Engineer: The target is the 3-hydroxyacyl-[acyl-carrier-protein] dehydratase FabZ from Thiobacillus denitrificans.

Target sequence: MDIEQVMQYLPHRYPFLLVDKVTELELGKRITAVKNVTINEPFFNGHFPGAPVMPGVLILEAMAQAAGILSFKTKNYSPEQIGIIYFAGIDGARFKKPVKPGDQLVLKAEIVREVRGIWKYTGRAEVDGALVAEAELMATLRDKP

Starting minibinder: SEHYLYQIFGFIQELEATDDPKEIDRILAKMFATMSKYLDAAIANGEDKEQIKTNALTRLNLASVFVKSPETKKQKQEFKDKVDREL

Predicted structure:
């Protein structure tokens, strides 16, 4: 999936759209997506002069966006059914290594289960094959109220 | 409404710089107040309602990572209810 296809499955726009493309997708199981982290990201403005680091919470948000695409594609939602992703819970969040400008963040999500519109995933983020973040995510993906 | 965006990233920076639960709750209270001001300003400006909702709930996702106390859980729910009521 290229960026134009990603934008069909996520309502997020600048500066909160944190998925550039999808590289692997196994319906009902897993997704691999990419975020290219650049010096021009708005969350670097004033964030540690001389030492820009991507906030960990934004890595979690990026993983959730990838997980949302997986679930929307798995359920075969139409564009009108695509709602918003918001956290119902986050467990076991760990940040192993800082993410910096120039990094390509590889976002991996796997579906654990879905019950009554609440989805549980395992999420991982990697740079150059090394784990930089992981969490268990619970999110709601149902239609807008 | 764009200036409220940069304030949110500043709050995220402050939240990640501390482990003190009292400081976290203080910062979250300011963050939720700023999010409410964003919502009010964007609605008053006649911005697209679907985009306002997406932006508001994305900010809620970011804040939710740090919400642990009963008071900030209440503030989170109050903001979500405000979004649902007004959009």

Analyst: All structures and binding effects here are computed, not measured.

Engineer: What does F9Y+L62E do to the starting binder?

Analyst: It gives a poorer predicted binder, with no reliable placement on the target. Binder Phe9 and Leu62 originally share the target's Phe16 and Leu58. A hydroxyl or a charge may be costly against that greasy surface, and Glu62 could repel target Glu61, but the two effects cannot be separated.

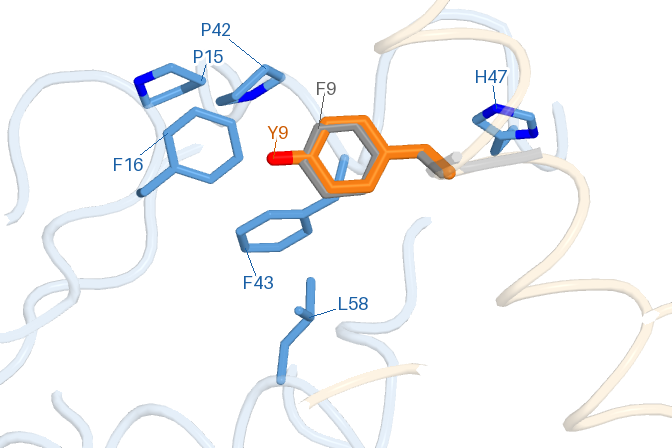
F9Y, with the old side chain gray, the new one orange, and target residues including Phe16, Phe43 and Leu58 blue. Each close-up shows one of several predicted models, with close polar atoms joined by dashes; the text counts only contacts that most of the models share.

Engineer: And N61E+D84E, also on the starting design?

Analyst: A large predicted loss, leaving the binding mode uncertain. In the parent, binder Asn61 hydrogen-bonds to the backbone of target Ile85, while binder Asp84 has no consistent partner. Glutamate lacks asparagine's hydrogen-bond donor, a plausible cause, though neither swap is isolated.

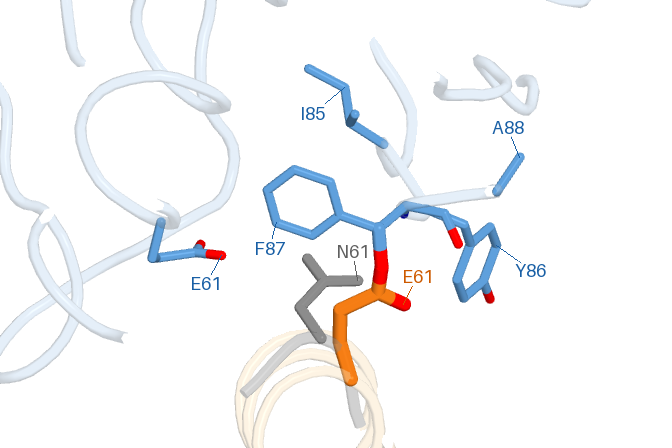
N61E beside target Glu61, Ile85, Tyr86 and Phe87.

Engineer: How does L57I fare?

Analyst: It is a better predicted binder and becomes the parent. Binder Leu57 rests on target Ile84; isoleucine keeps that contact and adds target Tyr86, so its branching may fit this strand better. Elsewhere, binder Gln51 gains target Arg13, and binder Gln13 loses target Phe48.

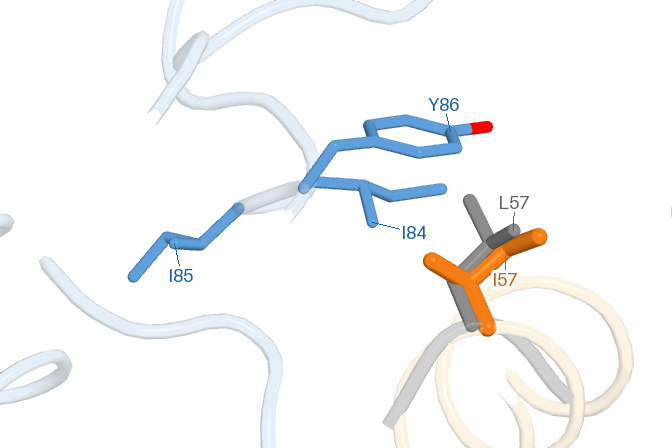
L57I against target Ile84, Ile85 and Tyr86.

Engineer: What about I12S+E16I?

Analyst: This variant is expected to be a much weaker binder, and it has no dependable pose. The parent's Ile12 covers target Pro55 and Val57, while its Glu16 hydrogen-bonds to the backbone of target Gly56 and Val57. Serine offers less nonpolar surface and isoleucine cannot make those bonds, so either could hurt.

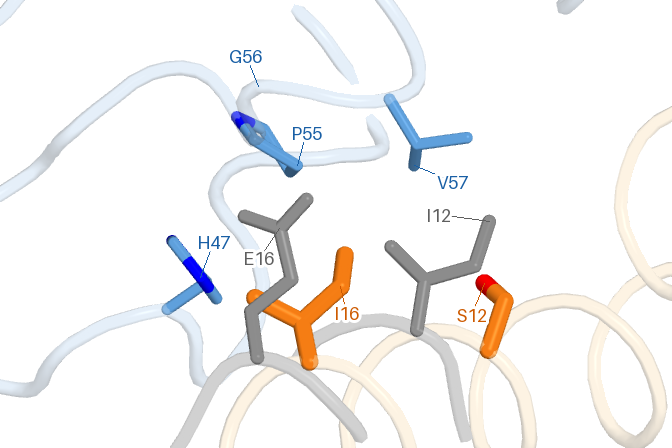
I12S+E16I near target His47, Pro55, Gly56 and Val57.

Engineer: What comes of I8Y+E16L+D84Y?

Analyst: It is far inferior by the score. Binder position 8 only grazes target Phe16 either way. The new Tyr84 reaches target Tyr86 and Asp143, but binder Leu16 keeps only target Pro55, giving up the backbone bonds. Binder Phe9, Ile12 and Asn61 also shed contacts. These losses apparently outweigh the additions.

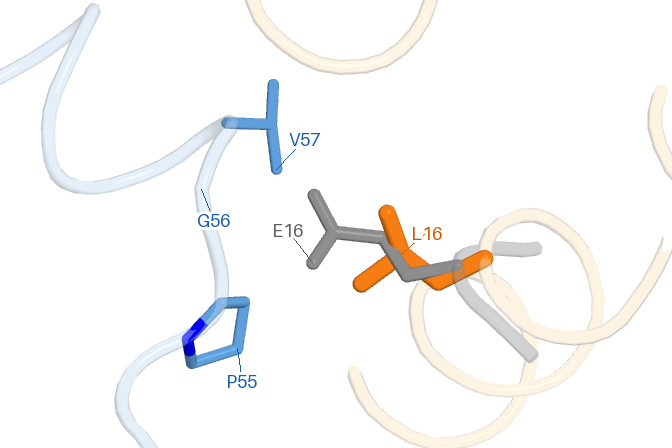
E16L beside target Pro55, Gly56 and Val57.

Engineer: And E16K alone?

Analyst: A far poorer predicted binder results, with no trustworthy placement. Binder Glu16 can accept hydrogen bonds from the backbone NH groups of target Gly56 and Val57. Lysine's side chain only donates, which suggests this spot needs an acceptor.

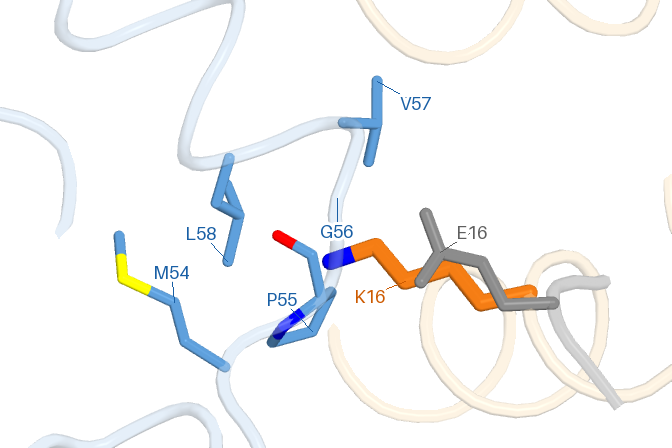
E16K laid onto the parent's pose, near target Pro55, Gly56 and Val57.

Engineer: What happens with Y6N?

Analyst: The predicted loss is large. Binder Tyr6 leans on target Asn45 in this parent, whereas asparagine finds no lasting contact. Polar contacts appear elsewhere, but binder Leu5, Phe9 and Ile12 all lose some packing. The ring may help seat the whole first helix.

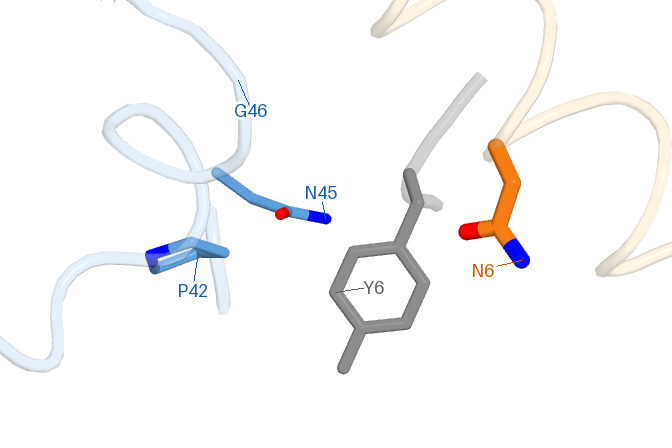
Y6N near target Pro42, Asn45 and Gly46.

Engineer: How does Q13L compare with the parent?

Analyst: It is expected to be a much weaker binder. Leucine touches target Phe43 and His47 but loses the hydrogen bond from binder Gln13 to that phenylalanine's backbone. Binder Leu5 and Phe9 lose packing too. Nonpolar contact alone seems a poor substitute here.

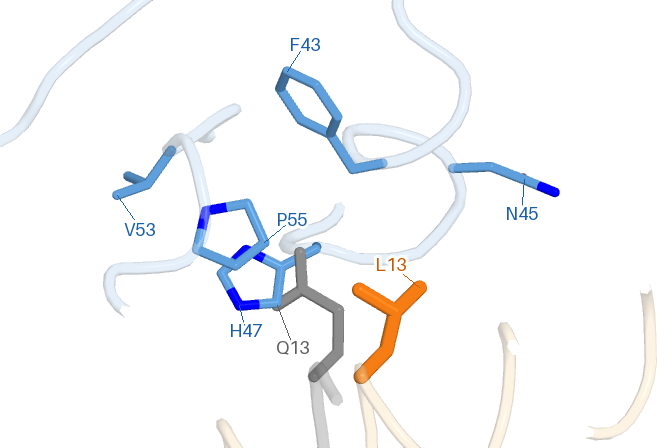
Q13L beside target Phe43, Asn45 and His47.

Engineer: What is the result for F9A+T58S?

Analyst: Far inferior by the score, with the pose unresolved. Binder Phe9 normally nestles among target Pro15, Phe16, Pro42, Phe43 and Leu58, while binder Thr58 meets target His12 and Phe16. Both swaps remove packing surface. Losing the ring probably matters more, though this variant cannot establish that.

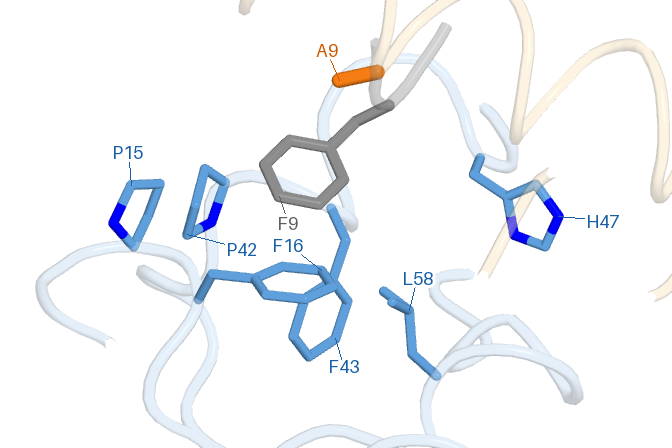
F9A among target Pro15, Phe16, Pro42, Phe43 and Leu58.

Engineer: And L62P?

Analyst: That is a much poorer predicted binder, lacking a credible docked position. Binder Leu62 lies against target Phe16, Val57, Leu58 and Glu61. Proline likely both sacrifices this packing and distorts the binder's third helix.

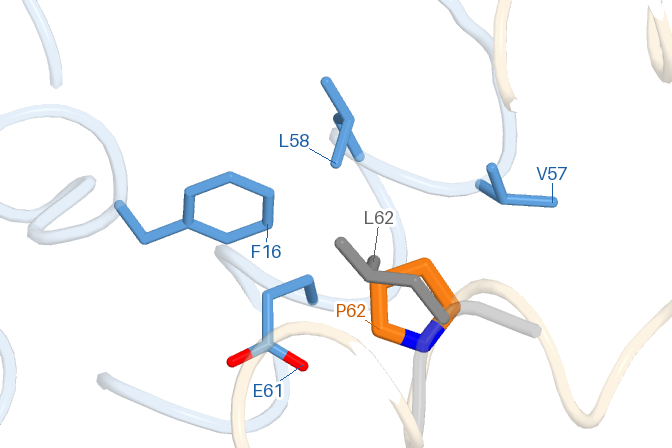
L62P facing target Phe16, Val57, Leu58 and Glu61.

Engineer: What does Q13H+K53W give?

Analyst: A predicted gain, and both swaps carry forward. Binder Lys53 touches only target Ile84, while tryptophan also spans the target's Arg142 through Pro145. Binder His13 stays on target His47 without glutamine's backbone bond. The broad indole is the likelier source of the gain, but it is not isolated.

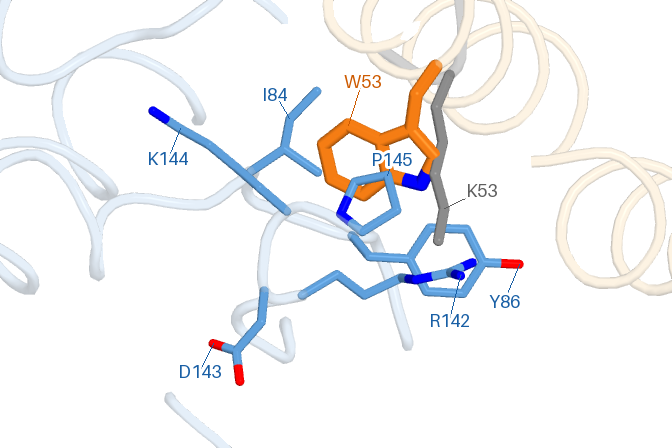
K53W beside target Ile84 and Arg142 through Pro145.

Engineer: How does E16L do by itself on this parent?

Analyst: It brings a large predicted loss and no reliable pose. Leucine cannot reproduce binder Glu16's bonds to the backbone of target Gly56 and Val57. With no other swap involved, this supports the idea that those bonds anchor the binder.

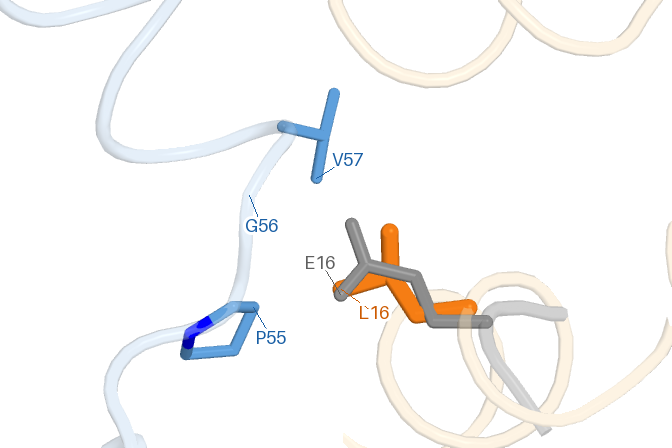
E16L laid onto the parent's pose, beside target Pro55, Gly56 and Val57.

Engineer: What about F9I+I57E?

Analyst: A much weaker binder is expected. Binder Ile9 retains target Pro42 and Phe43 but misses Pro15, Phe16 and Leu58, which the ring reaches. Binder Glu57 still touches target Ile84, putting a charge against a hydrocarbon side chain. Both changes plausibly contribute.

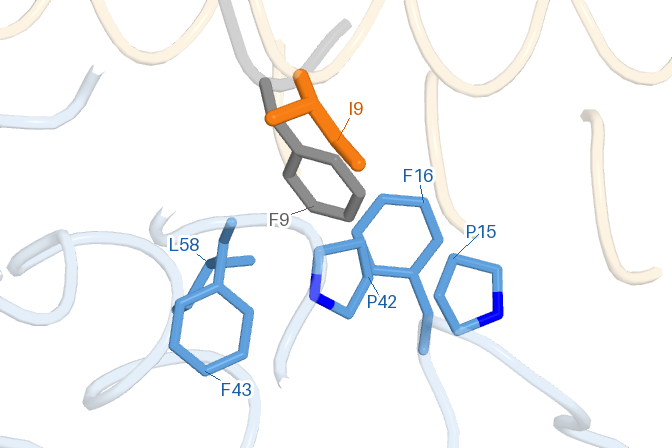
F9I among target Pro15, Phe16, Pro42, Phe43 and Leu58.

Engineer: And L5R+L60F?

Analyst: This variant is inferior by the score. Binder Arg5 keeps target Pro15 but loses leucine's contact with target Phe16, while binder position 60 meets target Tyr86 either way. Binder Tyr6 and Trp53 gain contacts, so the picture is mixed and does not clearly explain the result.

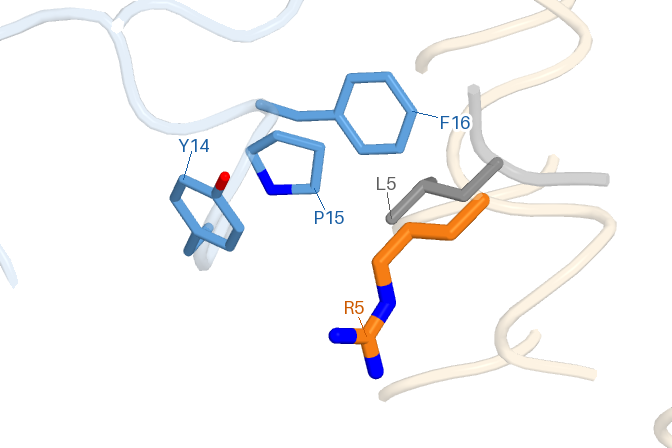
L5R near target Tyr14, Pro15 and Phe16.

Engineer: Where does H13Y+T54V+R59L land?

Analyst: It is a far better predicted binder and becomes the parent. Where binder His13 touches only target His47, tyrosine adds packing with target Phe43, Phe48 and Pro55, and hydrogen-bonds to the backbone of target Phe43 and Val53. Binder Val54 keeps target Pro11 and His12 but loses Ile84. Binder Leu59 stays on target Phe16, without arginine's charge. Tyrosine's combination of ring and hydroxyl is an appealing explanation, but the credit belongs to the swaps jointly.

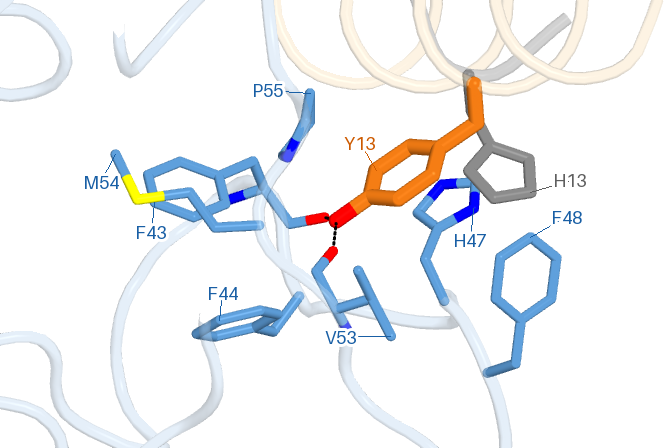
H13Y among target Phe43, His47, Phe48, Val53 and Pro55.

Engineer: What follows from E16H+L59Q?

Analyst: A predicted loss. Binder His16 touches target Pro55 but lacks glutamate's backbone bonds. Binder Gln59 remains on target Phe16, though it is more polar than leucine, and other contacts along the third helix shift both ways. The missing bonds fit the earlier results at position 16, but either swap could contribute.

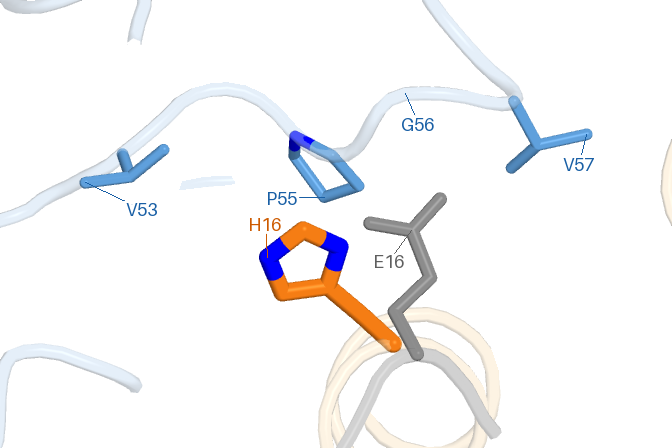
E16H near target Val53, Pro55, Gly56 and Val57.

Engineer: Which design is best overall?

Analyst: The one carrying Q13Y+K53W+T54V+L57I+R59L, a far better predicted binder than the start, with a confidently modelled interface.

Final sequence: SEHYLYQIFGFIYELEATDDPKEIDRILAKMFATMSKYLDAAIANGEDKEQIWVNAITLLNLASVFVKSPETKKQKQEFKDKVDREL

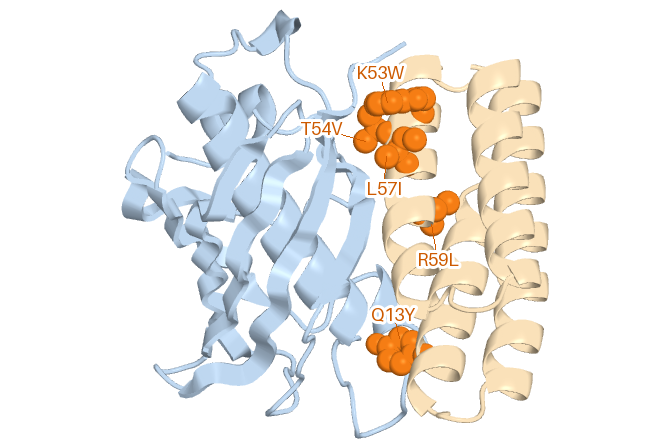
The final complex, with the target pale blue, the binder pale orange, and side chains that differ from the start as orange spheres.

Engineer: What does this target want from a binder?

Analyst: On the binder's first helix, the predictions favor Glu16 as an acceptor for the backbone of target Gly56 and Val57, Phe9 to fill the nonpolar patch around target Phe16 and Phe43, and Tyr6 beside target Asn45. At binder position 13 they favor tyrosine, which both packs and bonds to the target's backbone.

On the third helix, they favor Ile57 and a broad Trp53 over the target's Ile84 region, the Asn61 amide against that strand's backbone, and nonpolar Val54, Leu59 and Leu62. Support for binder Glu16, Tyr6, Ile57 and Leu62 includes single swaps, though the last is only against proline; the other choices rest on combined swaps.

The predictions argue against replacing binder Glu16 with a hydrophobic or positive side chain, shrinking the rings at positions 6 and 9, and placing leucine at 13 or proline at 62. Less certainly, they disfavor charges at the binder's nonpolar positions 5, 57 and 62.